The target is a putative bacterial pterin-4-alpha-carbinolamine dehydratase. The site of interest combines a helix face, an exposed strand beside it and the neighboring loops.

Target sequence: MELNQKKCVPCEGGVPKLTAEEIAVLAPKVAAWRVVDHRRLQRRFEFENFVAALAFVNRMADLAEREGHHPDFSVQYSLVDVTIWTHAIGGLSENDFILAAKIDQL

Starting minibinder, 82 residues: REEAFRLFIREVLAAALRLRRSPDGSFGLLVRRKKDDRFLEFYFFRTEEAFEEAVEELRARQPNRYDIALFSPDGSFTYSAN

The two are predicted to dock like this:
């Protein structure tokens, strides 16, 4: 099953974050995203203009709500920077990769 | 009835557009208390110094209690999920 076809599940604190080896298996599936410190996924999206960037944020917010997993993001003119991590475990979970793969389809 | 997150982001987008279209040089701070969906406050600050002080004070409280969006005068913004 492809990552973008999976569903995010609640991630409780105390569950171990993904290991470097597990991340190495998943990262190629979201190759446009940069893995930072084995703790976060980051990607910058470029749009034609400010309104297009906001429209993307609106679609991403709907997706995040359906998945129950919410990213950090910023908008600078026509640029949207997105950061995904699992706060409850202080690092990356499979949910982060699932959400990244789904954001790539927006 | 909409989920609290979607309502907050809708207000963030509306505020960003307003600042972009009618800039007055102010910084913006949109705050929602996570457990009170009727608490939604927009604050603006005439100087960067006043803005930064207010943000630091808010973050020093129990930071998981609030959704926060920080706005530059041109409508650019940052949102953190926690």
């Amino acid at each position: 099953m492809e990552l973008n076809q999976k569903k995010c599940v609640p991630c409780e604190g105390g569950v171990p974050k993904l290991t470097a080896e597990e991340i190495a298996v998943l990262a190629p599936k979201v190759a446009a995203w940069r893995v930072v410190d084995h703790r976060r996924l980051q990607r910058r999206f470029e749009f034609e203009n400010f309104v297009a960037a906001l429209a993307f944020v609106n679609r991403m917010a709907d997706l995040a709500e359906r998945e129950g997993h919410h990213p950090d993001f910023s908008v600078q003119y026509s640029l949207v920077d997105v950061t995904i991590w699992t706060h409850a475990i202080g690092g990356l979970s499979e949910n982060d990769f699932i959400l990244a793969a789904k954001i790539d389809q927006l | 009835r909409e989920e609290a997150f979607r309502l907050f982001i809708r207000e963030v987008l509306a505020a960003a557009l307003r600042l972009r279209r009618s800039p007055d040089g102010s910084f913006g701070l949109l705050v929602r208390r996570k457990k009170d969906d009727r608490f939604l406050e927009f604050y603006f600050f005439r100087t960067e110094e006043a803005f930064e002080e207010a943000v630091e004070e808010l973050r020093a409280r129990q930071p998981n209690r609030y959704d926060i969006a920080l706005f530059s005068p041109d409508g650019s913004f940052t949102y953190s999920a926690n």

The binder's first helix lies along the target's helical surface from F50 to E65, while its fourth strand pairs with target F73 and V75 through backbone hydrogen bonds. Each candidate mutates the running best, initially this starting design. All structures and binding effects here are computed, and none has been checked by experiment.

## Methionine at 5

Problem: Binder F5, in the first helix, rests against target A61, A64, E65 and H70. Is F to M at position 5 likely to make the binder stickier?

Solution: No, likely far less sticky. Methionine reaches only target H70. Giving up the ring's broad packing with nothing gained elsewhere may explain the drop.

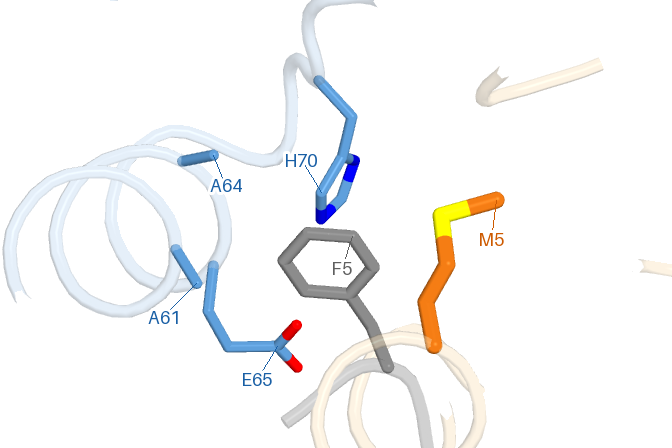
F to M at position 5, with the old side chain gray, the new one orange, and target A61, A64, E65 and H70 blue. Each close-up shows one of several predicted models, with close polar atoms joined by dashes; the text goes by what most predictions agree on, which may be fewer bonds.

## Leucine at 6

Problem: Next along the helix, binder R6 touches target E65. Does R to L at position 6 give a stronger or weaker binder than the running best?

Solution: Neither, it is predicted to be about on par. Leucine adds target A61 while keeping E65, apparently too little to matter, so the starting design stays.

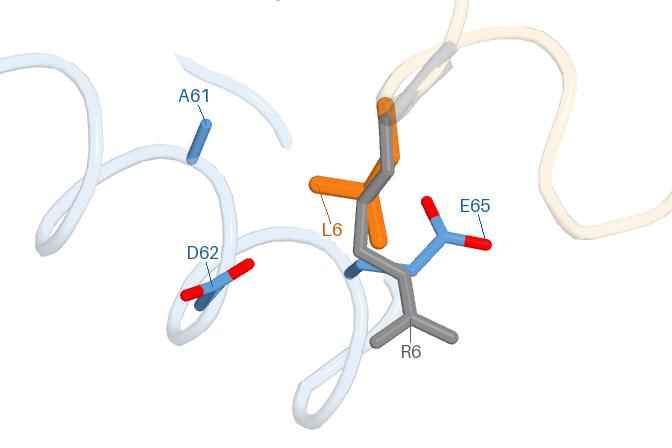
R to L at position 6, beside target A61, D62 and E65.

## Positions 5, 75 and 79

Problem: Estimate whether F to L at position 5, G to T at position 75 and Y to F at position 79 together improve, impair or maintain binding. Binder F5 covers target A61, A64, E65 and H70. On the binder strand, G75 grazes target F50 and Y79 pairs with target F73.

Solution: They likely impair it severely. No reliable bound arrangement emerges, and the blame cannot be assigned to any one mutation.

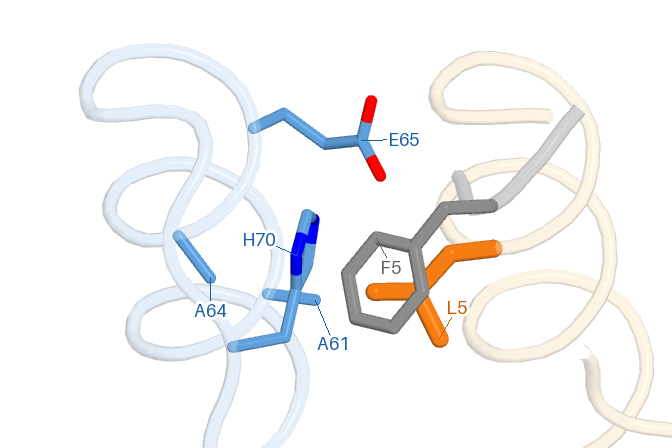
F to L at position 5, with target A61, A64, E65 and H70.

## Valine at 9

Problem: Binder I9 reaches from the helix to target A61 and F73. Can I order I to V at position 9 without worrying about losing binding?

Solution: Yes, binding is expected to hold steady. The shorter branched side chain seems sufficient to touch both partners, although binder R20 loses contact with target Y77. With no gain, isoleucine stays.

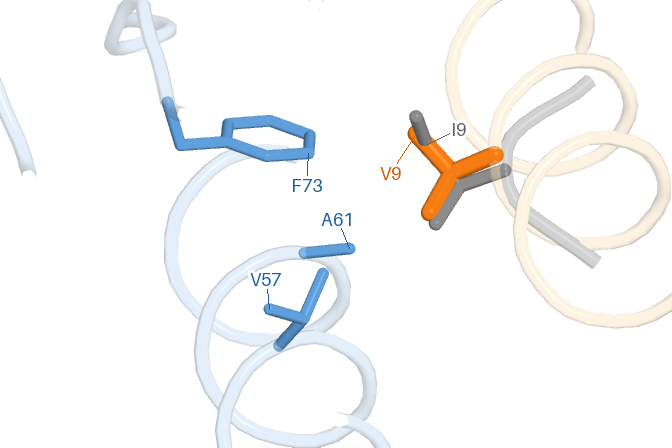
I to V at position 9, near target V57, A61 and F73.

## Arginine at 5

Problem: F to R at position 5 replaces the ring lying against target A61, A64, E65 and H70. Is this candidate predicted to be the better binder?

Solution: No, predicted comparable, so phenylalanine stays. Like methionine, arginine retains only target H70. Here, however, binder R6 gains a hydrogen bond to the backbone of target N58, and binder A16 meets target F50, which may compensate.

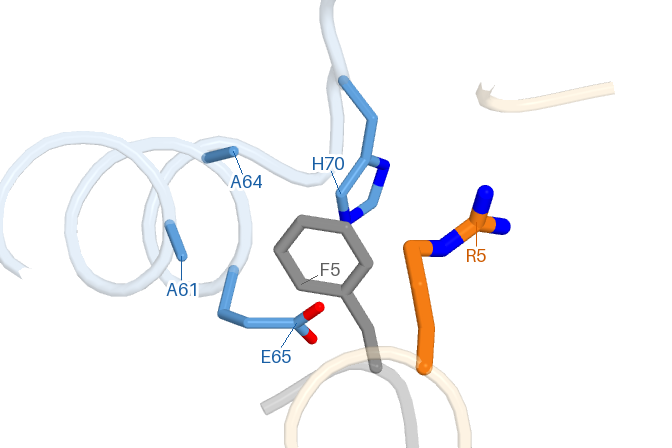
F to R at position 5, among target A61, A64, E65 and H70.

## Positions 6, 20 and 81

Problem: How does a candidate with R to L at position 6, R to Y at position 20 and A to Q at position 81 fare? In the binder helix, R6 touches target E65, and R20 touches target F50 and Y77. On the binder strand, A81 meets target H70 and bonds through its backbone to target D72.

Solution: It is predicted to fare better, and all three mutations enter the running best. Leucine adds target A61, and tyrosine keeps only target F50. Glutamine preserves alanine's contacts, reaches target H87 and hydrogen-bonds to the backbone of target H70. That longer polar reach plausibly helps, but only leucine has been tried alone, so the credit belongs to the combination.

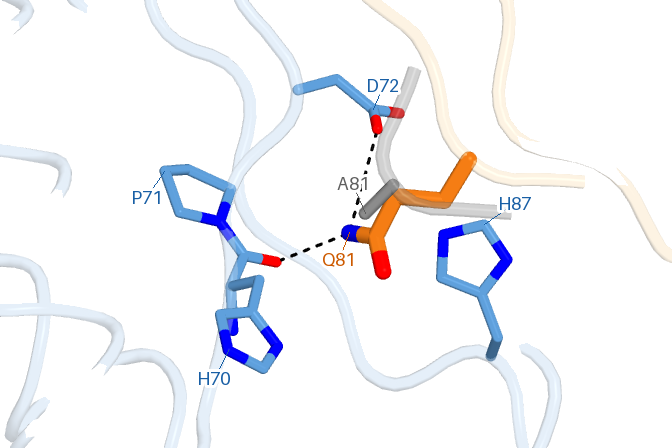
A to Q at position 81, with target H70, P71, D72 and H87.

## Phenylalanine at 6

Problem: Binder L6 now sits against target A61 and E65. Is L to F at position 6 likely to make the binder stickier?

Solution: No, likely unchanged, and leucine stays. Phenylalanine adds target N58 and D62, plus a backbone hydrogen bond to target E65. Covering such polar neighbors with a nonpolar ring may bring little benefit.

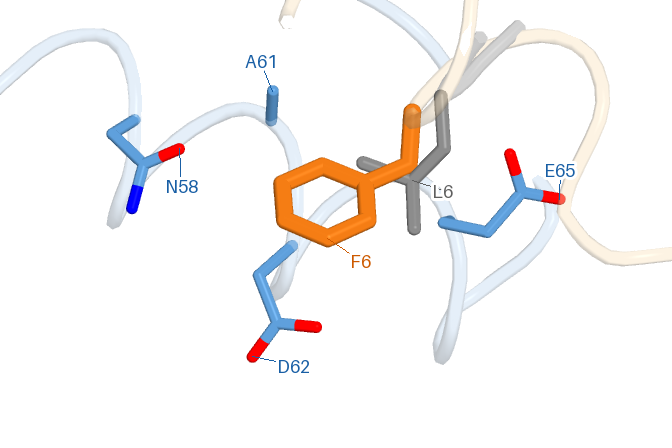
L to F at position 6, beside target N58, A61, D62 and E65.

## Aspartate at 75

Problem: Binder G75, in the fourth strand, only brushes target F50. Does G to D at position 75 make a stronger or weaker binder?

Solution: Much weaker, by prediction. The binder shifts, aspartate skims target V75 and Q76, and binder S76 loses its hydrogen bond to the backbone of target Y77. Glycine's small size or flexibility may help seat the strand.

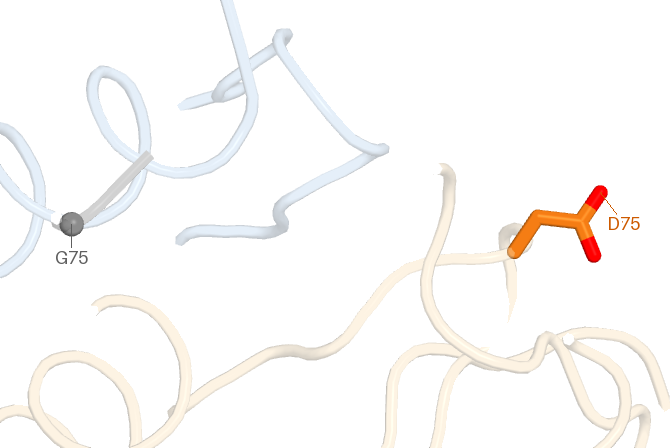
G to D at position 75, with the old binder overlaid on the new pose and no target residue close enough to draw.

## Glutamate at 77

Problem: Binder F77 nestles against target F73 and V75, pairing backbones with the latter. Estimate the effect of F to E at position 77.

Solution: It likely impairs binding greatly. The model finds no convincing placement, probably because a charged carboxylate is costly to bury in this hydrophobic patch.

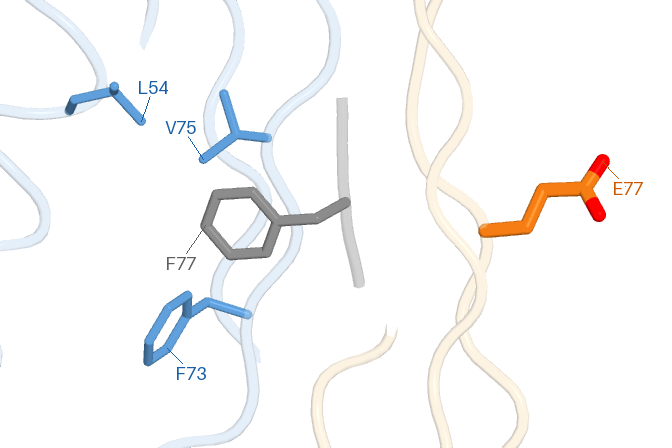
F to E at position 77, overlaid on the earlier design's pose, with target L54, F73 and V75.

## Valine at 16

Problem: Binder A16, in the helix, touches target L54. Can I safely order A to V at position 16?

Solution: No, binding likely drops sharply. The complex becomes too uncertain to read new contacts. Valine's branch may crowd a tight spot, and it also suits helices less well than alanine.

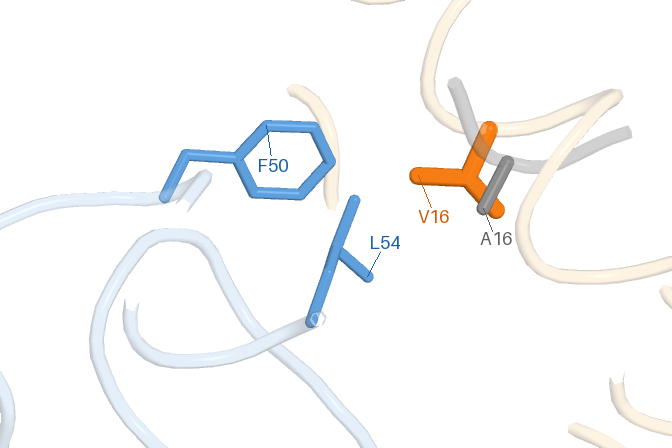
A to V at position 16, near target F50 and L54.

## Positions 10, 80 and 81

Problem: Is a candidate with R to I at position 10, S to E at position 80 and Q to L at position 81 predicted to bind better? From the helix, binder R10 hydrogen-bonds to target N58 and forms a salt bridge with target D62. Binder S80 grazes target D72, and binder Q81 engages target H70, D72 and H87.

Solution: No, predicted far worse. Isoleucine finds no lasting partner, glutamate hardly reaches target D72, and leucine loses the hydrogen bond to target H70 while keeping the other contacts. Lost polar bonds and repulsion between acids could both contribute, but their effects are not separated.

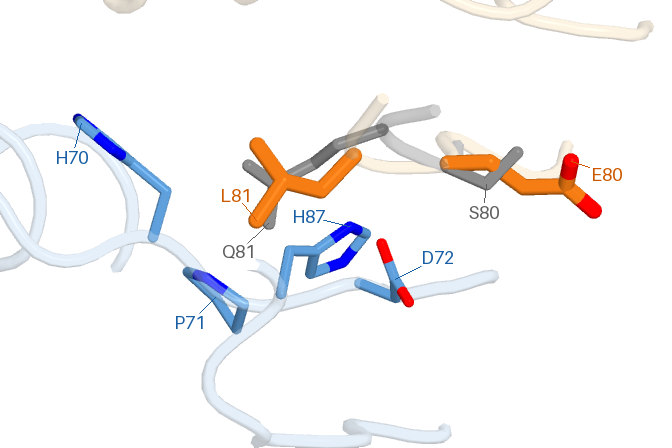
Q to L at position 81 and S to E at position 80, with target H70, P71, D72 and H87.

## Phenylalanine at 17

Problem: Binder L17 leans from the helix onto target L54. How does L to F at position 17 fare?

Solution: About equally in the prediction, so leucine stays. The ring meets the same target L54, suggesting that either hydrophobic side chain does the job.

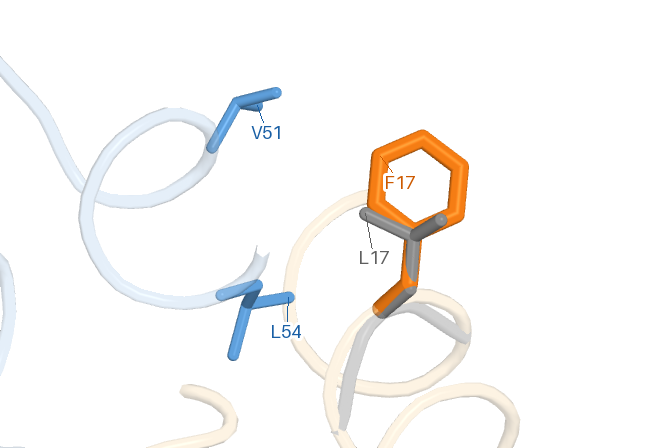
L to F at position 17, beside target V51 and L54.

## Histidine at 77

Problem: Is F to H at position 77, where the binder strand presses against target F73 and V75, likely to make the binder stickier?

Solution: No, likely far less sticky, with no dependable docked structure. Histidine is aromatic but smaller and more polar, which probably suits this greasy patch poorly.

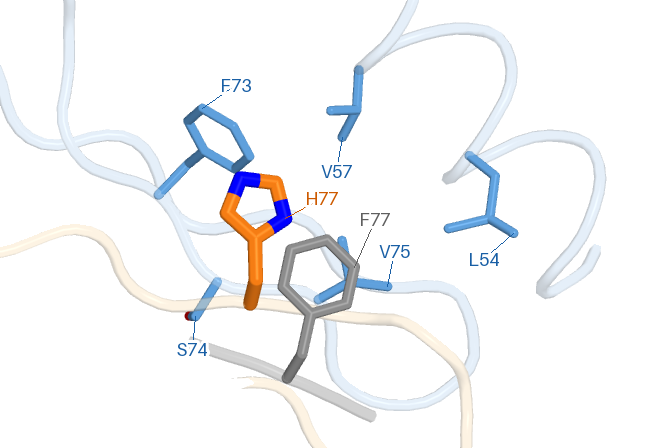
F to H at position 77, overlaid on the earlier design's pose, with target L54, V57, F73, S74 and V75.

## Serine at 3

Problem: Binder E3, in the loop before the helix, makes a backbone hydrogen bond to target E65. Does E to S at position 3 give a stronger or weaker binder?

Solution: Predicted stronger, and it becomes the running best. Serine both hydrogen-bonds to and rests against target E65, which binder F5 now touches again. Removing a negative charge probably eases the approach to this acidic residue.

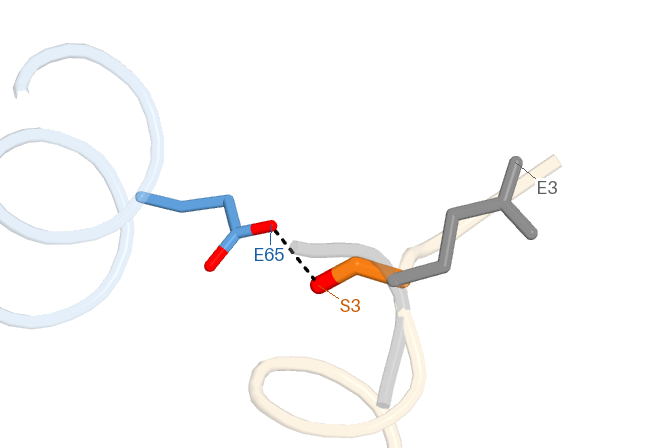
E to S at position 3, next to target E65.

## Positions 6, 77 and 81

Problem: Estimate the combined effect of L to F at position 6, F to Y at position 77 and Q to S at position 81. Binder L6 touches target A61 and E65, and binder F77 meets target L54, F73 and V75. Binder Q81 hydrogen-bonds to target H70 and D72 and touches target H87.

Solution: It likely impairs binding heavily, leaving no trustworthy pose. Phenylalanine at 6 was tolerated earlier, so suspicion falls on burying tyrosine's hydroxyl or losing glutamine's reach, though neither is tested alone.

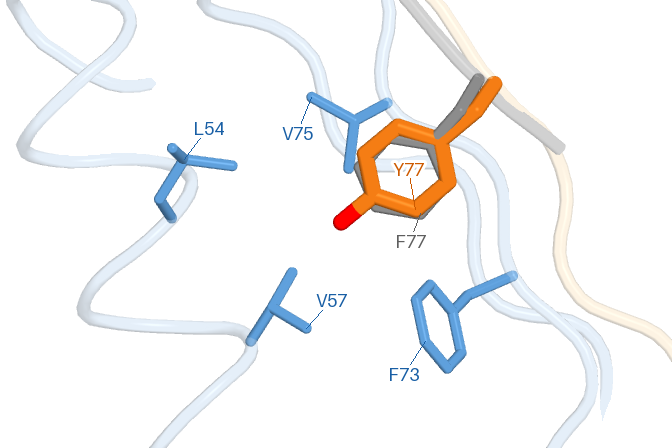
F to Y at position 77, with target L54, V57, F73 and V75.

## Tryptophan at 79

Problem: Binder Y79 lies against target F73 and pairs with its backbone. Can I order Y to W at position 79 without risking binding?

Solution: No, binding likely falls a long way. Tryptophan keeps both interactions, and binder S80 even gains packing against target D72, so the contacts do not explain the loss.

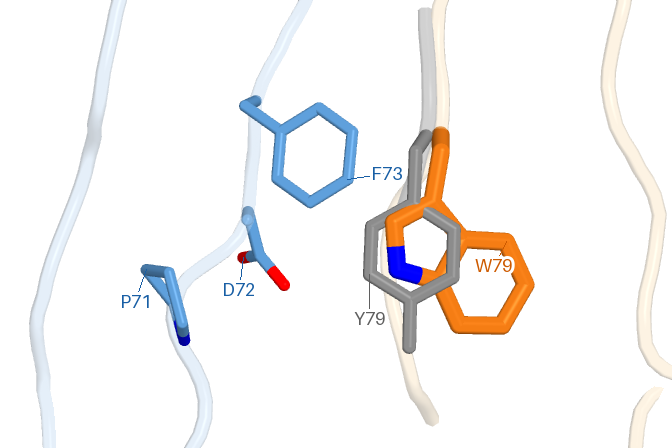
Y to W at position 79, near target P71, D72 and F73.

## What the predictions favor

The best design overall carries E to S at position 3, R to L at position 6, R to Y at position 20 and A to Q at position 81.

Final sequence: RESAFLLFIREVLAAALRLYRSPDGSFGLLVRRKKDDRFLEFYFFRTEEAFEEAVEELRARQPNRYDIALFSPDGSFTYSQN

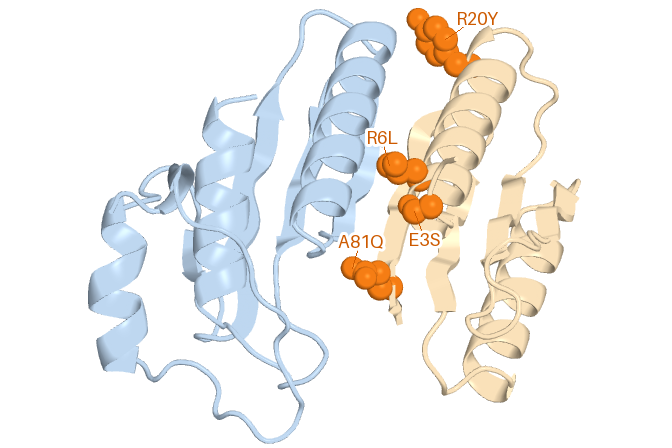
The final complex, with the target pale blue, the binder pale orange and side chains that differ from the start as orange spheres.

The predictions favor a helix and a paired strand sharing a hydrophobic center. On the binder strand, F77 covers target L54, F73 and V75, with binder Y79 extending the pairing. The binder helix supplies F5, I9, L13, a small A16 and L17. Valine at 9, phenylalanine at 6 or 17, and arginine at 5 appear tolerated without adding anything.

Around that center, the favored binder has matching polar groups: a small, uncharged S3 beside target E65, R10 facing target N58 and D62, and Q81 reaching target H70, D72 and H87. Support for the last two comes only from combined mutations.

The predictions argue against charged or polar replacements at binder position 77, methionine at 5, valine at 16, aspartate at 75 and tryptophan at 79.